# Editing an antibody against ribosomal protein bS16

The starting design was an antibody Fv, with a heavy chain (HC) and a light chain (LC), set against small ribosomal subunit protein bS16 from Candidatus Roizmanbacteria.

Target: MATTLRLFKIGKKGYHTFKIVAVDRRYKADGDYIEALGAYNPNVDPVAFELKKERFEYWTNKGAIISEGLGKLLKNKDIKKKL

Starting design: VH: EVQLQESGPSLVKPSQTLSLTCSVTGDSIDVDYWNWIRKFPGNKLEYMGYIIIFGRTAYNPSLESRISITRDTSKNQYYLQLNSVTTEDTATYFCARIPSYRRSMYWGQGTTLTVSS VL: QAVVTQESALTTSPGETVTLTCRSSTGAVTTSNYANWVQEKPDHLFTGLIGGTSNRIPGVPARFSGSLIGDKAALTITGAQTEDEAIYFCALRYSKYWVFGGGTKLTVL

Predicted structure:
Amino acid sequence: MATTLRLFKIGKKGYHTFKIVAVDRRYKADGDYIEALGAYNPNVDPVAFELKKERFEYWTNKGAIISEGLGKLLKNKDIKKKL
Amino acid sequence: EVQLQESGPSLVKPSQTLSLTCSVTGDSIDVDYWNWIRKFPGNKLEYMGYIIIFGRTAYNPSLESRISITRDTSKNQYYLQLNSVTTEDTATYFCARIPSYRRSMYWGQGTTLTVSS
Amino acid sequence: QAVVTQESALTTSPGETVTLTCRSSTGAVTTSNYANWVQEKPDHLFTGLIGGTSNRIPGVPARFSGSLIGDKAALTITGAQTEDEAIYFCALRYSKYWVFGGGTKLTVL
């Protein structure tokens, strides 16, 4: 089990958005990923957030680690409302 | 600093349900693995199970018919219920945190519970 | 069901290096078992030492280190101290749950 669930930053200066991805531990954070699990756009109000819960749970059931950054996002009150 | 504290009765009669509470301070219980572990007389440790994000649980197969782990995120507490106890369930019960981002164990203080008539 | 095996007892002296081992009945211990080492002192005082095979938990003295040696997980105490006299448990993860070893009683004389 070398899989991590994490945020993958995309976009341009001053307008960064994120994919929520499953990656193999051996790959770099800005490299290849196994599967896209969702998206997070902090630049809009209310913030845009979506998560494929069934796919997220598939990976956590396989023992995937949730990165510290993604974990903090999931603890955010506004994000929890969207889950 | 995250702290875990077990609470509940010290004595339960056979055939009843054992119920324990873990109170957590210093962090939210939303994401990490929140576990129950017990130590029997004679130095045997048994992993019981966890609760994690979305209220998902996993249990030791040996206990699956009797165990329930639940939580109340508004109180920052999680709970153990073990049904139909016998004297063989006499143990010291621990709550334990395993962070979502690494597999390190942070232990509570432990509470001893005796099953006796 | 997996069985995790540890030495029942070891004796060492202050200043010596001692290594405790942790074996899995299912085969070689790998990093995917996330070996943990936990110290028990009197009055059920459990303190995590090592997680994820080799990661020292913050606040744990540097003399404690974790590794894989051959097909086993290992806890090495470099320069044992009298306060290190305790029972040491290893835990290995199998899928969704953990299995603990029987514990090693370390005596420091």

Nothing was measured in a lab: all structures and outcomes were computed predictions. Numbering runs sequentially along each chain.

The HC made most of the contacts. In CDR-H1, Asp27 and Asp30 paired with target Lys75 and Lys80, while Val31 rested against target Ile66, Leu74 and Lys75. In CDR-H2, Phe54 lay among target Leu51, Phe56 and Leu83. CDR-H3 hydrogen-bonded to the target's loop backbone between Gly63 and Ile66.

Each candidate was compared with its parent, the best design so far.

## Candidate 1

With HC Arg56Phe, HC Arg103Gln and LC Ser32Glu, the design ranked far higher and became the parent. HC Phe56 traded a salt bridge to target Glu57 for packing against Lys53 and Glu57. HC Gln103 kept one of arginine's two backbone partners, target Gly63. In CDR-L1, Glu32 hydrogen-bonded to target Met1 and Ala2, and the unedited HC Tyr33 gained bonds to target Thr60 and Ala64. Shedding two positive charges may have suited this lysine-rich target.

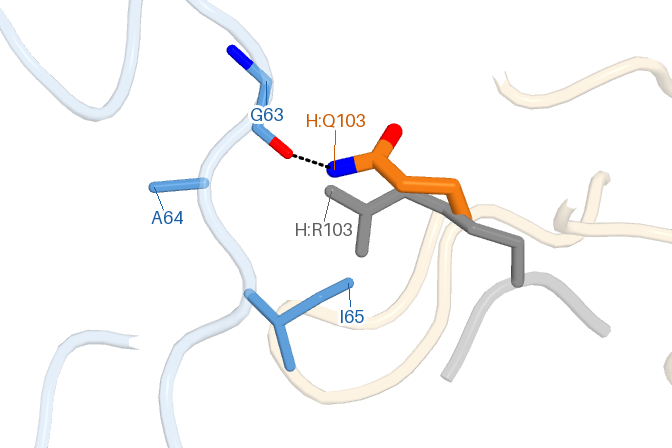
HC Arg103Gln beside target Gly63, Ala64 and Ile65, with the old side chain gray, the new one orange and the target blue. Dashes in these pictures mark polar contacts in a single prediction; a bond that most other predictions lack is treated as absent in the text.

## Candidate 2

HC Asp30Val, HC Ser100Asp and LC Tyr34Arg were expected to reduce affinity sharply. HC Val30 could not keep the salt bridge to target Lys80, and HC Asp100 lost serine's packing and backbone bond with target Ile66. LC Arg34 still bonded to target Gly63. A carboxylate beside the target's isoleucines may have been costly.

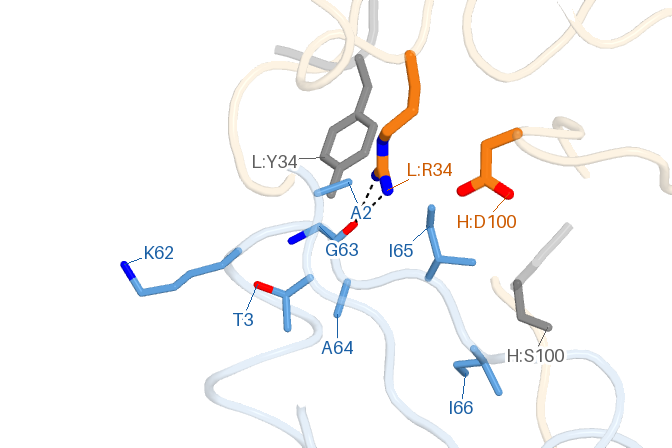
LC Tyr34Arg and HC Ser100Asp near target Ala2, Gly63, Ile65 and Ile66.

## Candidate 3

HC Ile53Leu and LC Tyr34Thr ranked higher, and both were carried forward. HC Leu53 reached target Leu74 as well as Phe56, which the neighboring HC Ile52 now touched too. HC Asp32 gained a salt bridge to target Lys75. These gains apparently outweighed the smaller LC Thr34 letting go of target Gly63.

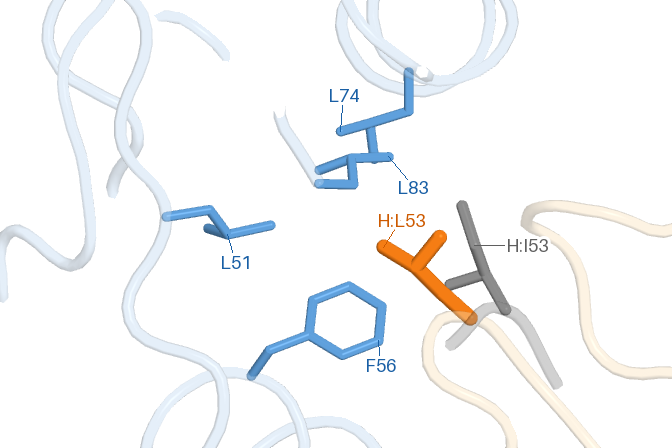
HC Ile53Leu among target Leu51, Phe56, Leu74 and Leu83.

## Candidate 4

Pairing HC Leu53Ile with LC Glu32Asp gave a lower rank. Both new residues kept their predecessors' partners, but HC Ile52 and HC Phe56 lost contact with target Phe56. Isoleucine branches closer to the backbone than leucine, which may have unsettled CDR-H2, though the LC edit could also have contributed.

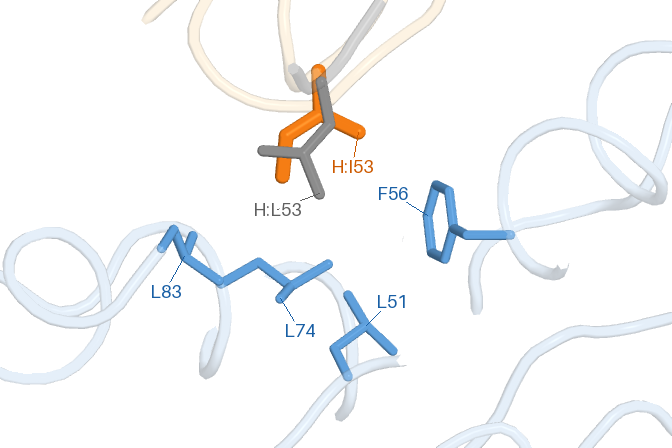
HC Leu53Ile beside target Phe56 and Leu74.

## Candidate 5

HC Asp30Tyr, HC Ser100Gly and LC Ser95Ala were expected to enhance affinity, making this the new parent. HC Tyr30 exchanged a salt bridge for packing across target Leu74, Lys80 and Leu83, a largely nonpolar surface suited to a ring. HC Gly100 gave up target Ile66, and LC Ala95 lost a bond to target Asn61. Meanwhile, HC Tyr33 settled against target Gly63 and Ala64, and HC Pro99 against Ile65, perhaps because smaller residues left room.

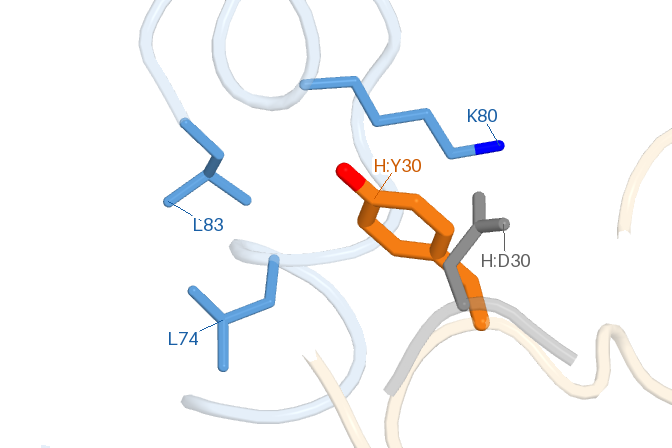
HC Asp30Tyr beside target Leu74, Lys80 and Leu83.

## Candidate 6

The combination of HC Tyr30Asp, Val31Ile and Phe56Lys ranked far lower. Its placement was too uncertain to read contacts from. Two packing rings had become charged side chains, and the new lysine might have been repelled by target Lys53.

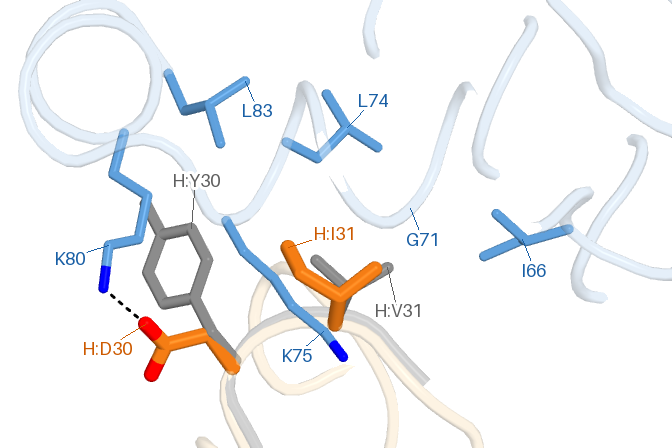
HC Val31Ile and Tyr30Asp near target Ile66, Leu74, Lys75 and Lys80.

## Candidate 7

HC Asp32Pro with HC Leu53Ile was expected to reduce affinity greatly. Proline erased the salt bridge to target Lys75, while HC Ile53 kept leucine's partners. HC Tyr30 slipped off target Leu83, and HC Tyr33 off Gly63 and Ala64, suggesting that the rigid proline had reshaped CDR-H1.

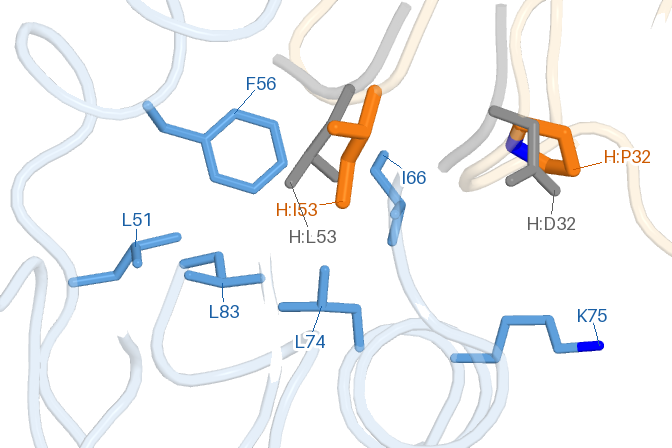
HC Leu53Ile and Asp32Pro near target Phe56, Leu74 and Lys75.

## Candidate 8

After HC Val31Tyr and Tyr50His, the design ranked far lower, and no reliable binding arrangement emerged. Tyrosine may have overfilled valine's space against target Ile66, Leu74 and Lys75. The shorter histidine may have missed the bonds that HC Tyr50 had made to target Thr60 and Asn61.

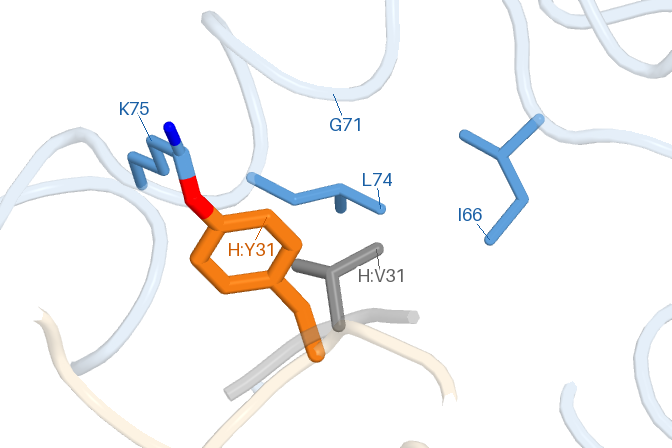
HC Val31Tyr among target Ile66, Gly71, Leu74 and Lys75.

## Candidate 9

A large drop in predicted affinity followed HC Tyr30Asn, HC Tyr33Phe and LC Lys96Gln. HC Asn30 only grazed the patch that tyrosine had covered. HC Phe33 still packed on target Thr60 but, lacking a hydroxyl, lost the bonds to the Thr60 and Ala64 backbone. LC Gln96 preserved its contacts with target Asn61, so the HC edits seemed the likelier causes.

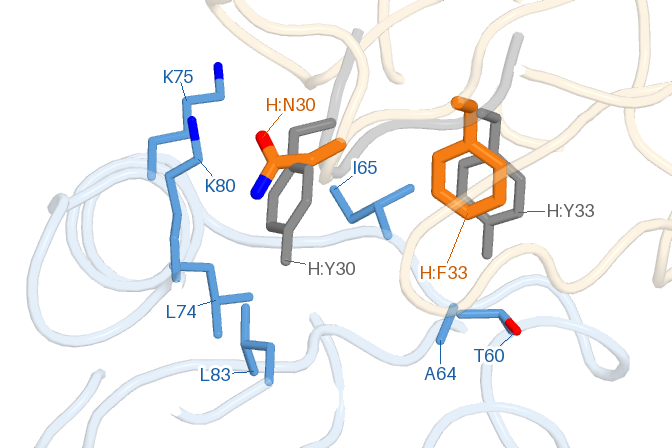
HC Tyr33Phe and Tyr30Asn near target Thr60, Ala64, Leu74 and Leu83.

## Candidate 10

HC Ser28Gly, HC Tyr33Pro and LC Gly52Pro ranked lower. HC position 28 had scarcely touched the target, but HC Pro33 gave up all of tyrosine's contacts. New packing of LC Pro52, in CDR-L2, on target Ile65 and of HC Tyr101 on target Arg25 may have softened that loss.

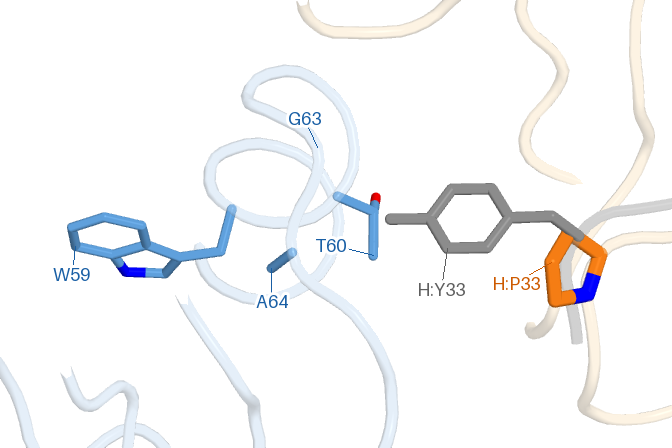
HC Tyr33Pro beside target Trp59, Thr60, Gly63 and Ala64.

## Candidate 11

Together, HC Tyr30Asp, Val31Ile and Leu53Ile were expected to reduce affinity substantially. Both isoleucines kept the existing partners. HC Asp30 recovered the salt bridge to target Lys80 but lost the ring's packing, and HC Ile52 again left target Phe56. Charge pairing seemed a poor substitute for nonpolar contact here.

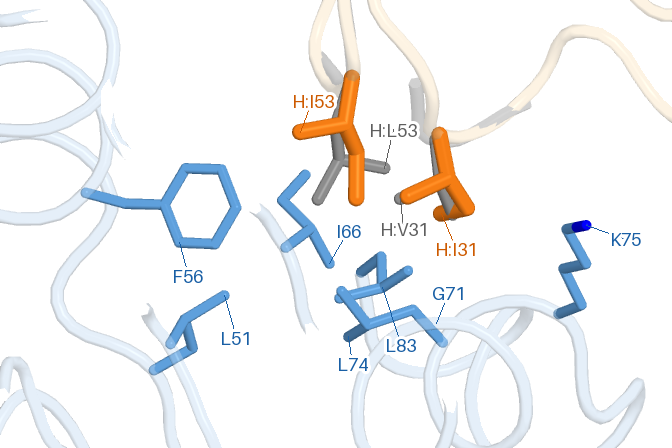
HC Val31Ile and Leu53Ile near target Phe56, Ile66, Leu74 and Lys75.

## Candidate 12

The candidate carrying HC Tyr50Ser and Leu53Ile ranked far lower. Serine retained a hydroxyl but was probably too short to deliver it to target Thr60 and Asn61, and both bonds disappeared. Although HC Ile53 held its contacts, HC Ile52 lost target Phe56 and HC Phe56 lost target Lys53.

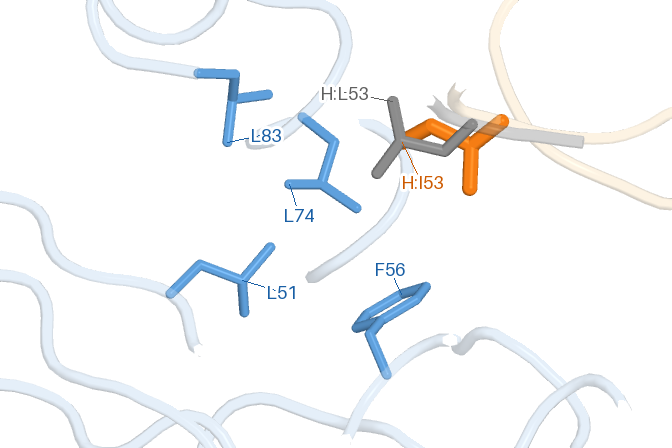
HC Leu53Ile among target Leu51, Phe56, Leu74 and Leu83.

## Candidate 13

HC Tyr30Asp and Gly100Phe ranked far below the parent. HC Asp30 retained only target Lys80. HC Phe100 gained packing on target Phe56, Ile66 and Leu74, plus a backbone bond to Ile66, but the antibody shifted. HC Val31 lost target Ile66, and HC Tyr33 lost Gly63 and its Ala64 bond, as though the new ring had displaced CDR-H1.

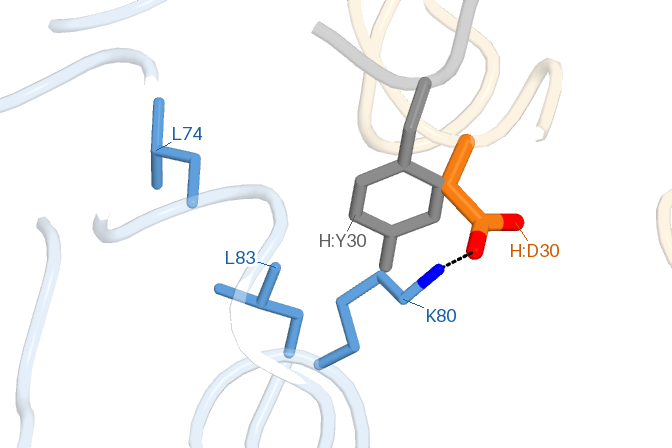
HC Tyr30Asp beside target Leu74, Lys80 and Leu83.

## Candidate 14

Predicted affinity fell steeply with HC Tyr50Phe and Leu53Phe. The complex could not be modelled with confidence, so explanations remained tentative. Position 50 lacked its bonding hydroxyl, and a ring at 53 may have crowded target Phe56 and Leu74.

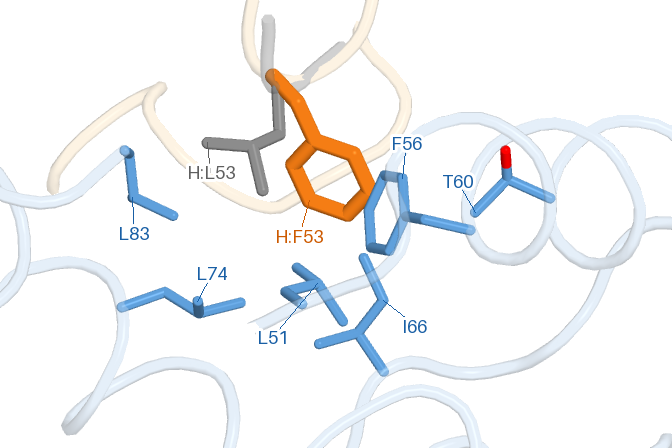
HC Leu53Phe, laid onto the parent's pose, near target Phe56, Thr60 and Leu74.

## Candidate 15

HC Ser28Pro, Ala58Phe and Tyr101Ile ranked far lower. HC Pro28 gained packing on target Lys75, while HC Phe58, like alanine, only brushed target Asn61. HC Ile101 kept target Glu68 but lost Ser67, and LC Arg93 lost Thr60 and Lys62. These modest changes did not fully explain so large a drop.

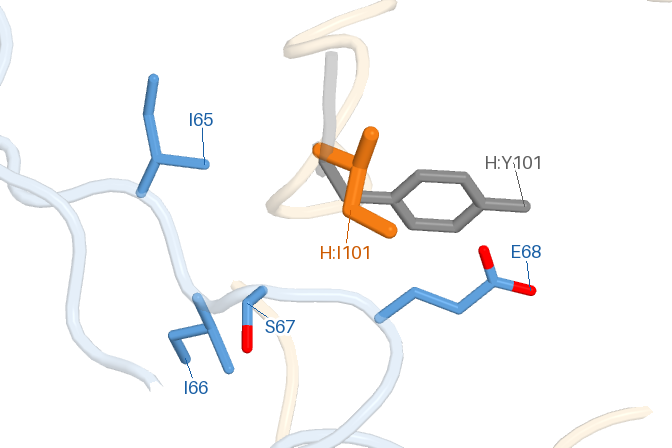
HC Tyr101Ile beside target Ile66, Ser67 and Glu68.

## Candidate 16

HC Tyr33Ile, LC Arg93Gln and LC Lys96Leu were expected to reduce affinity severely, and gave no trustworthy pose. All three original residues had hydrogen-bonded to the target backbone between Thr60 and Ala64. Isoleucine lacked tyrosine's hydroxyl and glutamine lacked arginine's reach, which plausibly loosened that hold.

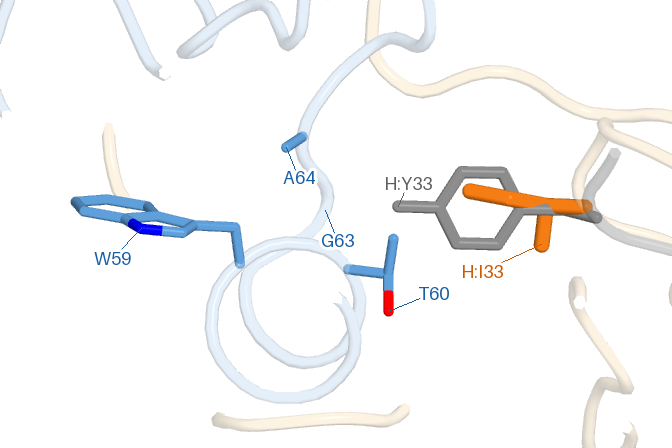
HC Tyr33Ile, laid onto the parent's pose, beside target Thr60, Gly63 and Ala64.

## The overall best and what the target wanted

Candidate 5 finished best, ranking far higher than the start, with a confidently predicted interface. It carried HC Asp30Tyr, Ile53Leu, Arg56Phe, Ser100Gly and Arg103Gln, plus LC Ser32Glu, Tyr34Thr and Ser95Ala.

Final design: VH: EVQLQESGPSLVKPSQTLSLTCSVTGDSIYVDYWNWIRKFPGNKLEYMGYIILFGFTAYNPSLESRISITRDTSKNQYYLQLNSVTTEDTATYFCARIPGYRQSMYWGQGTTLTVSS VL: QAVVTQESALTTSPGETVTLTCRSSTGAVTTENTANWVQEKPDHLFTGLIGGTSNRIPGVPARFSGSLIGDKAALTITGAQTEDEAIYFCALRYAKYWVFGGGTKLTVL

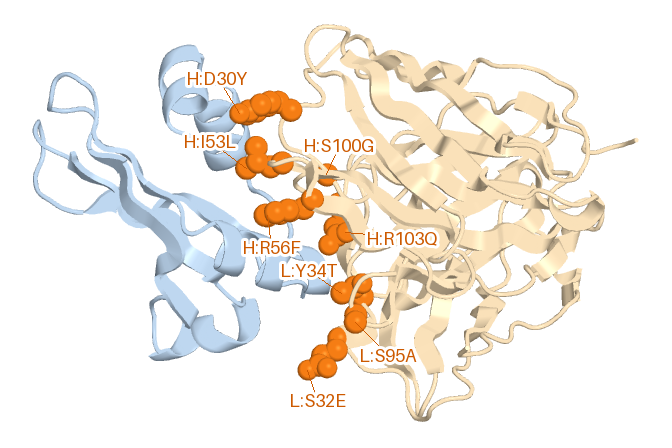
The final complex, with the target pale blue, the binder pale orange and side chains differing from the start as orange spheres.

Because edits always came in groups, no single residue's contribution was isolated. Overall, the predictions favored nonpolar cover for the target surface around Phe56, Ile66, Leu74 and Leu83: aromatic rings at HC 30, 54 and 56, compact valine at HC 31, isoleucine at HC 52 and leucine at HC 53.

They also favored long hydrogen-bond donors facing target Thr60 through Ala64, namely HC Tyr33, HC Tyr50 and LC Arg93, with LC Lys96 bonding backbone to backbone. HC Asp27 and Asp32 complemented target Lys75, and a tiny residue at HC 100 accompanied packing by HC Pro99, Tyr101 and Gln103 along target Ile65 through Glu68.

The changes to avoid, judging by the lower-ranked candidates, were replacing the tyrosines at HC 30, 33 or 50, returning to isoleucine at HC 53, putting proline into CDR-H1, and adding bulk at HC 31 or 100.